# Reading the interface between a minibinder and an acyl-CoA thioester hydrolase

We begin with a minibinder of 73 residues, made of three helices and one strand. How it sits on its target, a bacterial acyl-CoA thioester hydrolase, is uncertain, because the prediction gives it no reliable placement.

Here is the starting design: IREFLEEQRAFLGSGFEITFKADDRGAWALLDRLSALNKALRAAHRAGDDELFDRLAREFLQVRAEFMRRQQQ

And here is the target: MGESRFPVYYEDTDLSGFVYHANYLKYFERAREQIIGISFLKSLWDQGVHFVVSECQLKYRFPAKHGDEIIVRTQVSYSQSPALYCQQIAYVNTGKQEQTVVEGQITLVTLNAKHKPIRLPESVIQAFQAH

A model of the two together, with the target as the first chain:
């Protein structure tokens, strides 16, 4: 389980001061890249391997606002298939405890250079297991 | 602008769920449009262009309603 932290800037919010709901997808993507490693992702791309979102389900529980720090906790599961299953939950601190903001279930698919699904490479599995 | 902000606070504070698949290009296009409209609304507000703001706000709410409708299929 990895943890990532992102400050909420004005540009991330609408005029109400709350984080625009689509921006949580950006936080979740950045969190996934921090866990697997940007350099490793770049090496996979050079080998013709990359990931795309095939499905996402987001439950919005509480709005984050300008000045908050978004804490994303990421848990990844997988099998002998092209799919990566990501449970990503965003939190903010209320001063006493963490408040759940968004619960995400995000499915990624591993693709080759021709955009065809391929099995999850062993090197990717090893990268997530090293955490 | 006050009515739009009240609508946004009610929507964002109520809790909601979205689900979509990568091959649902319609849902992704609506989400991209909402992001673009949010940026345009901020720009119109900053410029004091109330007529443009009102037009963009109406479009935003229509596009969001369509996006949420697709979540119910």
């Amino acid at each position: 389980m990895g943890e990532s932290r992102f400050p909420v800037y004005y540009e991330d919010t609408d005029l109400s001061g709350f984080v625009y709901h689509a921006n949580y997808l950006k936080y979740f993507e950045r969190a996934r890249e921090q866990i697997i490693g940007i350099s490793f992702l770049k090496s996979l791309w050079d080998q013709g391997v990359h990931f795309v979102v095939s499905e996402c389900q987001l439950k919005y529980r509480f709005p984050a606002k300008h000045g908050d720090e978004i804490i994303v906790r990421t848990q990844v599961s997988y099998s002998q298939s092209p799919a990566l299953y990501c449970q990503q939950i965003a939190y903010v601190n209320t001063g006493k405890q963490e408040q759940t903001v968004v619960e995400g279930q995000i499915t990624l698919v591993t693709l080759n250079a021709k955009h065809k699904p391929i099995r999850l490479p062993e090197s990717v599995i090893q990268a997530f297991q090293a955490h | 602008i006050r009515e739009f902000l009240e609508e946004q606070r009610a929507f964002l504070g109520s809790g909601f769920e979205i689900t979509f698949k990568a091959d649902d290009r319609g849902a992704w296009a609506l989400l991209d449009r909402l992001s673009a409209l949010n940026k345009a609304l901020r720009a119109a507000h900053r410029a004091g262009d109330d007529e443009l703001f009102d037009r963009l706000a109406r479009e935003f709410l229509q596009v969001r309603a369509e996006f949420m409708r697709r979540q119910q299929q």

All our structures, and all our verdicts on whether binding rises, falls or holds, are computed rather than measured. We compare each mutant with the parent sequence, meaning the best design so far, and edits always refer to the binder.

## The binder's helices and strand

Our first mutant is Q8E+H45F, which puts an acid on the first helix and a phenyl ring on the second. With the parent sequence unplaced, we cannot say what the old residues touch. Predicted binding stays about the same, and the mutant has no clear position either, so we keep neither edit.

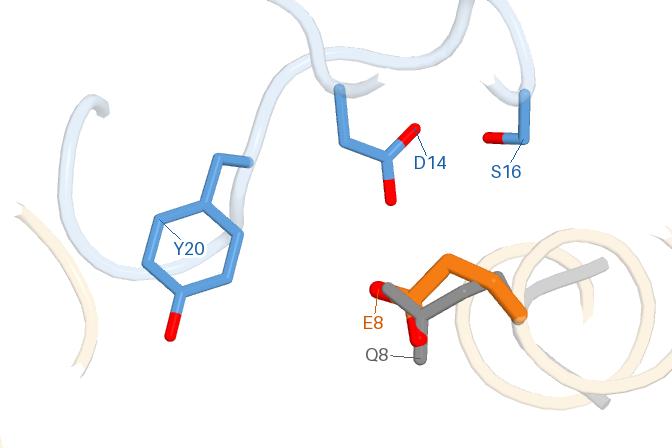
Q8E is shown with target D14, S16 and Y20, with the old side chain in gray, the new one in orange and the target's residues in blue. Here and below, any dashes link polar atoms that lie close in one sampled model; the text counts only contacts that most of the models share.

Next, F20E+K21Q+L31I changes two neighbors on the strand and a leucine on the second helix. Computed binding goes down. Trading a ring for an acid and removing a positive charge is a considerable chemical change, but without a dependable complex we cannot locate the harm.

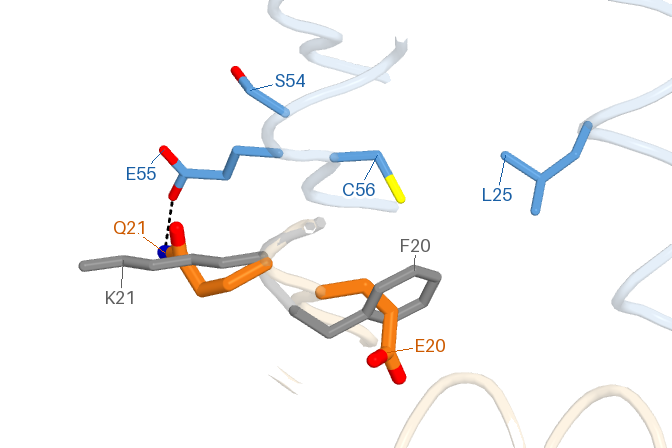
F20E+K21Q appears with target L25, S54, E55 and C56.

What about E17D, which shortens an acidic side chain on the strand by one carbon? Predicted affinity is essentially unchanged, and the binder's placement remains unresolved.

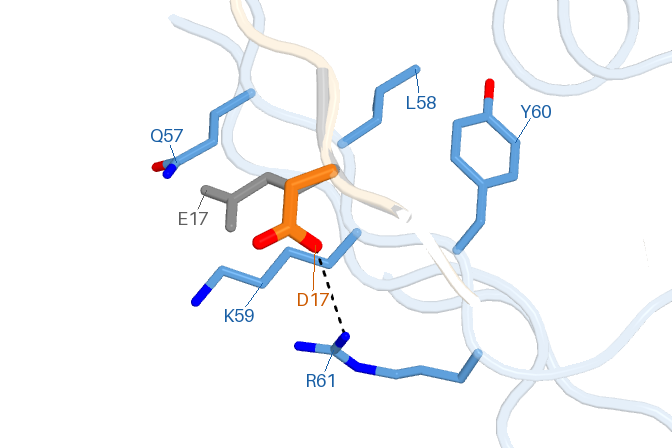
E17D is drawn with target Q57, L58, K59, Y60 and R61.

R9W+L41V brings a large aromatic group to the first helix and a smaller, branched side chain to the second. Computed binding holds roughly level, again with no contacts we can trust.

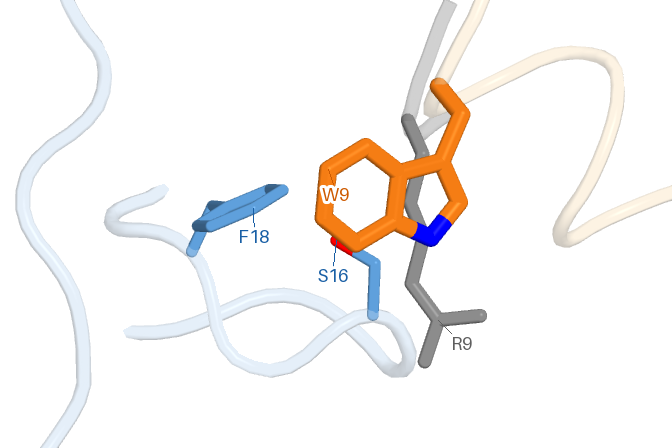
This view shows R9W with target S16 and F18.

In L12F+F60H, the first helix gains a phenyl ring while the third exchanges one for a more polar ring. Predicted binding is much as before, and we still cannot tell where the binder rests.

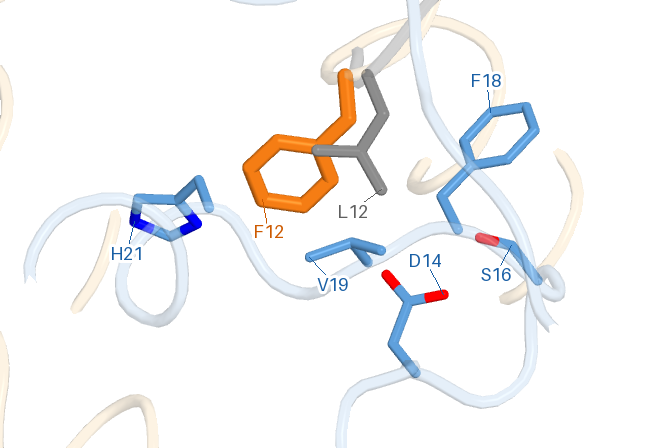
L12F appears with target D14, S16, F18, V19 and H21.

E17T+S35V+A65D removes a charge from the strand, makes the second helix greasier and adds an acid to the third. Together these leave predicted affinity about where it was and the docking uncertain.

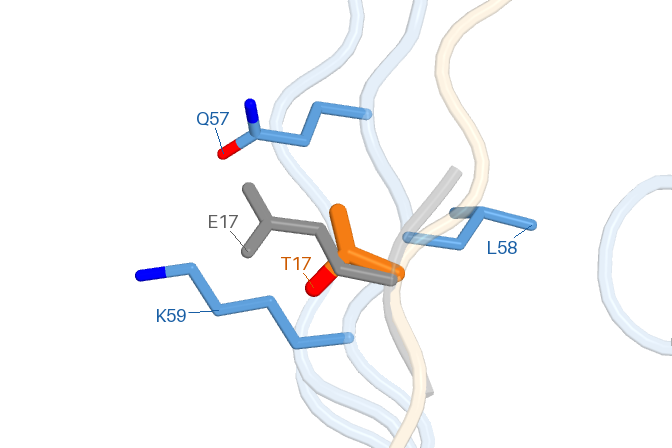
E17T is shown with target Q57, L58 and K59.

With E17L+L41I, that same strand position turns hydrophobic, and a leucine on the second helix becomes its isomer. Computed binding hardly moves, and no convincing arrangement emerges. Our parent sequence is still the starting design.

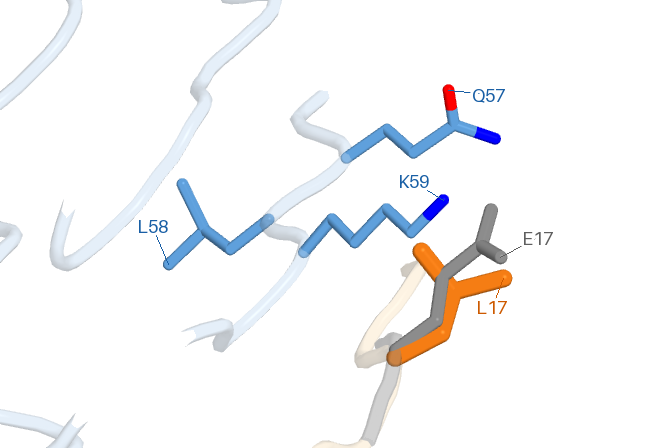
E17L is drawn with target Q57, L58 and K59.

Now take F20L+F60Y, which replaces a ring on the strand with leucine and adds a hydroxyl to a ring on the third helix. Predicted binding is far stronger, and this becomes the parent sequence.

We also have an interface to read. Binder L20 forms a backbone-to-backbone hydrogen bond with target C56, as paired strands do, and nestles against that residue. Binder Y60 rests on target Y20. Leucine may fit beside the cysteine more easily than a rigid ring, allowing the strands to pair, but the edits arrive together and we cannot divide the credit.

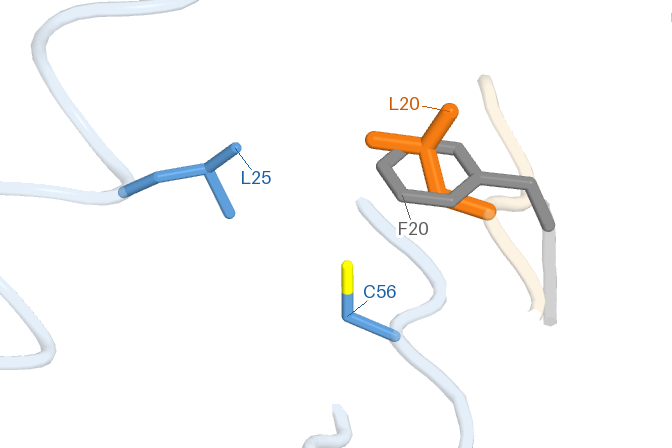
F20L appears with target L25 and C56.

## The target's strand and the loop around its L15

E17R+L20K puts two positive charges on the strand, where binder E17 lies against target K59 and binder L20 pairs with target C56. Predicted affinity decreases sharply, so the parent sequence stands. The binder loses its defined placement. Arginine may repel the target's lysine, and lysine at binder position 20 may be costly to bury. The latter would fit the earlier loss with an acid there, though neither edit is tested alone.

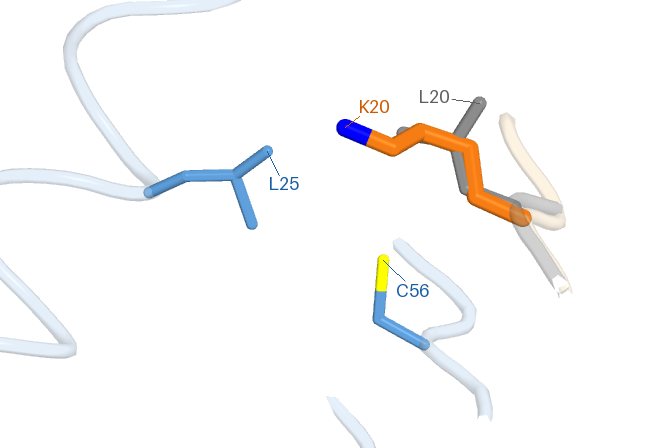
L20K is shown with target L25 and C56.

We turn to L5H+R42Y. Binder L5 touches target L15, while binder R42 leans on target Y10 and L15 and hydrogen-bonds to the backbone of target Y10 and T13. Predicted binding is weaker.

The histidine only grazes target L15 and S16, and the tyrosine keeps just the L15 contact. Binder Q8 loses its packing on target D14, and binder R9 lets go of target S16. A looser hold on this loop probably outweighs a new salt bridge between binder E17 and target K59.

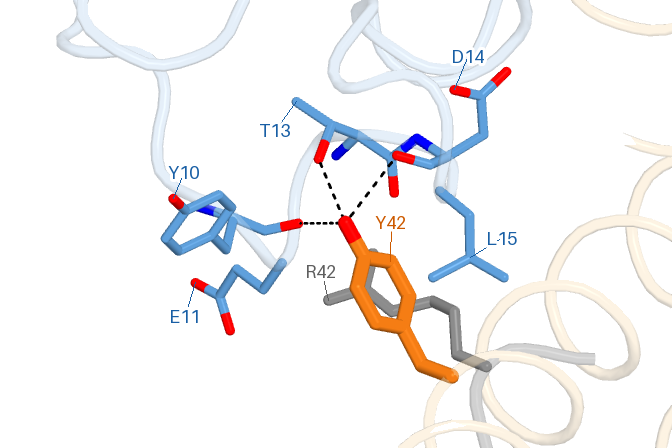
R42Y is drawn with target Y10, E11, T13, D14 and L15.

F16Y adds a single hydroxyl in the loop before the binder's strand. The phenylalanine sits against target H21 and Y60 and shares a backbone hydrogen bond with the latter. Computed binding goes down. Tyrosine makes the same contacts, so they do not explain the loss.

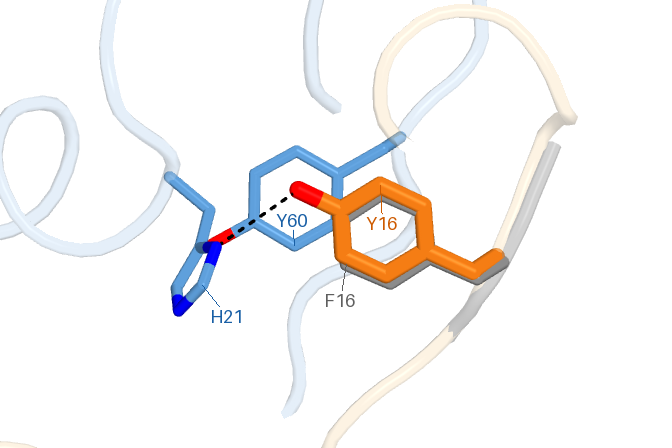
F16Y appears with target H21 and Y60.

Consider L12N+R42K. Binder L12 contacts target F18, and binder R42 holds target Y10, T13 and L15 as we have seen. Predicted affinity increases, and we carry both edits forward.

Binder N12 touches target F18 and P63, and K42 preserves the arginine's contacts. Binder L5 now reaches target S16, and binder N38 bonds to the backbone of target T13, although binder Q8 and R9 give up some loop contacts. Perhaps the new pair lets the helices settle more comfortably around the loop; either edit could be responsible.

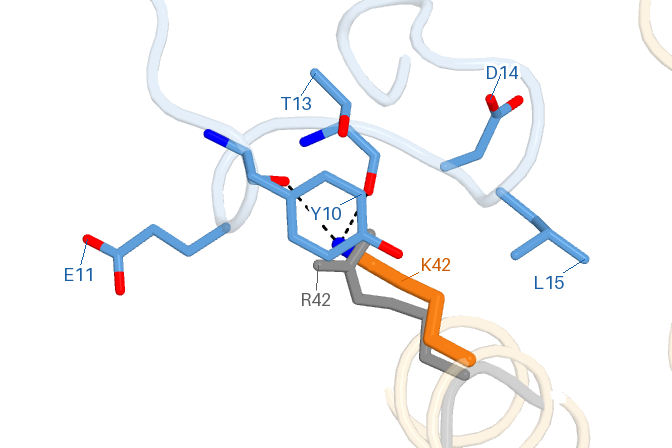
R42K is shown with target Y10, E11, T13, D14 and L15.

F16Y+I18E+N38S touches three sites. Binder F16 lies on target H21 and Y60. Binder I18 pairs its backbone with target L58 and packs against target L58 and Y60. Binder N38, besides its bond to target T13, contacts target D14 and Y20. Here predicted binding is far weaker.

The tyrosine adds a hydrogen bond to target H21 and the glutamate adds one to target Y60, but the serine scarcely reaches target D14 and Y20, and binder L20 loses its packing on target C56. The extra bonds probably cannot pay for lost packing and a charge in a hydrophobic spot. Remember, too, that F16Y is unfavorable alone.

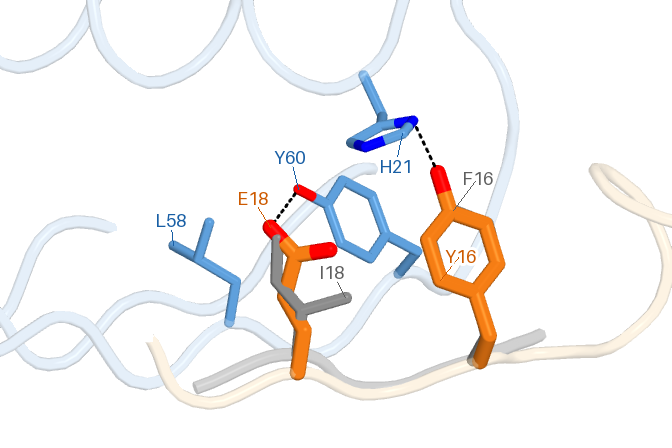
F16Y+I18E appears with target H21, L58 and Y60.

I18V+K21F+A22V runs along the strand into the next loop. Binder I18 covers target L58 and Y60, binder K21 meets target E55, and binder A22 touches and pairs with target S54. Computed binding drops steeply.

The backbone bonds survive, and the new residues at 21 and 22 keep their partners. However, binder V18 no longer packs against target L58, and binder T19 loses target E55. Isoleucine's extra carbon may matter, though the added bulk at the other sites could contribute.

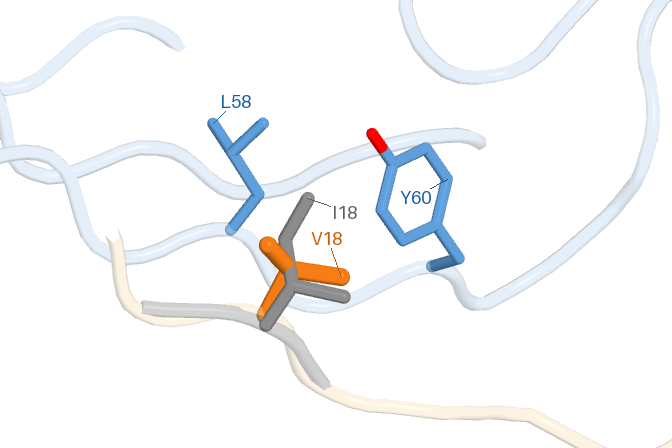
I18V is drawn with target L58 and Y60.

In F16M+T19Y, we replace the ring lying on target H21 and Y60 and the threonine touching target E55 and Q57. Predicted affinity is about the same, so the parent sequence stays.

Methionine retains the ring's contacts, suggesting that a flexible nonpolar chain can serve here. Binder Y19 adds a hydrogen bond to target E55, binder N12 bonds to target D14 and S16, and binder E17 reaches target Q57, while binder K21 loses target E55. Notice that added contacts need not mean stronger predicted binding.

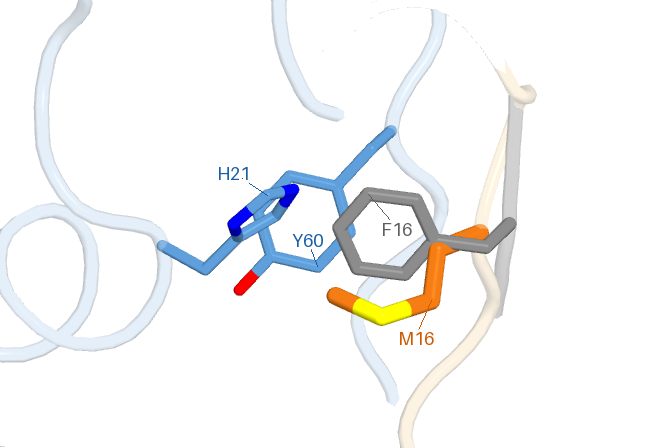
F16M is shown with target H21 and Y60.

Q8A+K42R replaces a glutamine that hydrogen-bonds to target D14 and the lysine that engages target Y10, T13 and L15. Predicted affinity decreases.

Arginine keeps the lysine's contacts, but alanine merely brushes target S16. Binder R9 gains a hold on target S16 and binder F11 meets target H21, while the links from binder L5 to target S16 and binder N38 to target T13 disappear. Those two links came with L12N+R42K, so returning to arginine may share the blame with the missing glutamine bond.

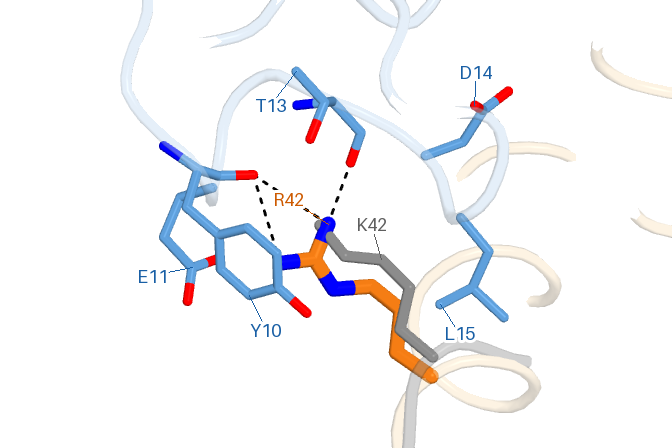
K42R appears with target Y10, E11, T13, D14 and L15.

## The target's helix at H21, A22 and L25

L31H changes one residue on the binder's second helix, a leucine resting against target A22. Computed binding goes up by a large margin, giving us a new parent sequence.

Histidine keeps that contact and adds a hydrogen bond to target H21. Elsewhere, binder N12 bonds to target D14, while binder W28 loses target L25 and binder N38 loses its bond to target T13. This time we can credit a single edit, and the likely cause is the ring's shape, its hydrogen bond, or both.

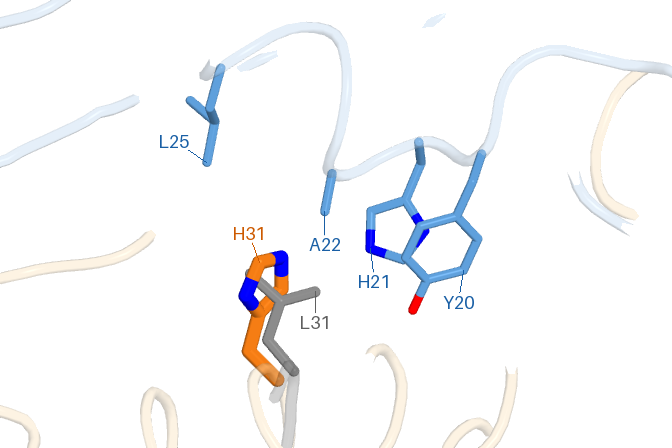
L31H is drawn with target Y20, H21, A22 and L25.

Now consider L5V+H31F+K39E. Binder L5 touches target L15 and S16, binder H31 engages target H21 and A22, and binder K39 has no consistent partner on the target. Predicted binding is stronger, and we keep all three edits.

Valine retains the leucine's contacts, and glutamate only skims target E11. Binder F31 gives up the hydrogen bond but lies across target A22 and L25. Binder K42 leaves target Y10 and bonds to the backbone of target E11, and binder S35 loses its packing on target Y20. A flat ring may be the advantage that histidine and phenylalanine share, although phenylalanine's contribution is not isolated.

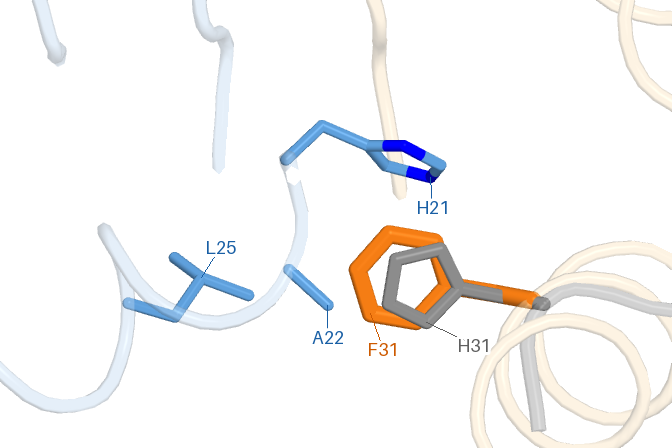
H31F is shown with target H21, A22 and L25.

## The whole interface

That mutant is our best design overall: IREFVEEQRAFNGSGFEITLKADDRGAWALFDRLSALNEALKAAHRAGDDELFDRLAREYLQVRAEFMRRQQQ

It differs from the start by L5V+L12N+F20L+L31F+K39E+R42K+F60Y. Its predicted binding is far stronger, and its interface is modelled with confidence.

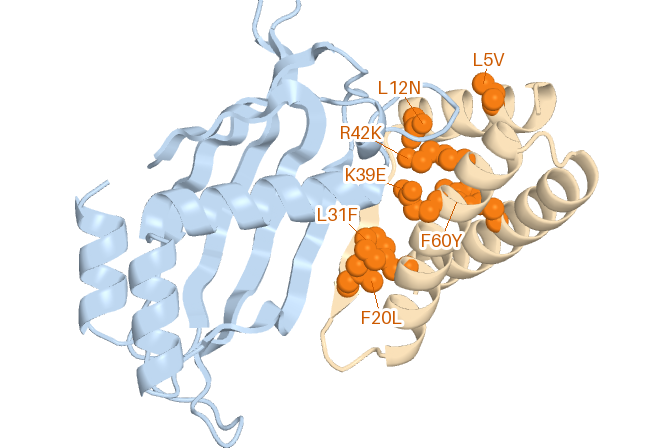
The whole final complex shows the target in pale blue and the binder in pale orange, with side chains that differ from the start as orange spheres.

So what does this target want? First, the predictions favor strand pairing, with the backbones of binder F16, I18, L20 and A22 bonded to target Y60, L58, C56 and S54, respectively. The preferred side chains are nonpolar: phenylalanine or perhaps methionine at 16, isoleucine at 18, leucine at 20 and alanine at 22.

Second, they favor a ring at binder position 31, against the helix carrying target A22 and L25. Nearby, target Y20 is held by binder N38 and Y60 and by the backbones of binder L34 and S35.

Third, they favor mixed chemistry around the target's loop. Polar binder residues Q8, R9 and N12 supply hydrogen bonds to target D14 and S16, a lysine at binder position 42 bonds to the target's backbone, and binder V5, K42, H45 and F53 surround target L15.

As for what to avoid, the predictions argue most directly against tyrosine at binder position 16. With less certainty, because those edits come in combinations, they also discourage charges at 18 or 20, shorter side chains at 8, 18 or 38, and tyrosine at 42.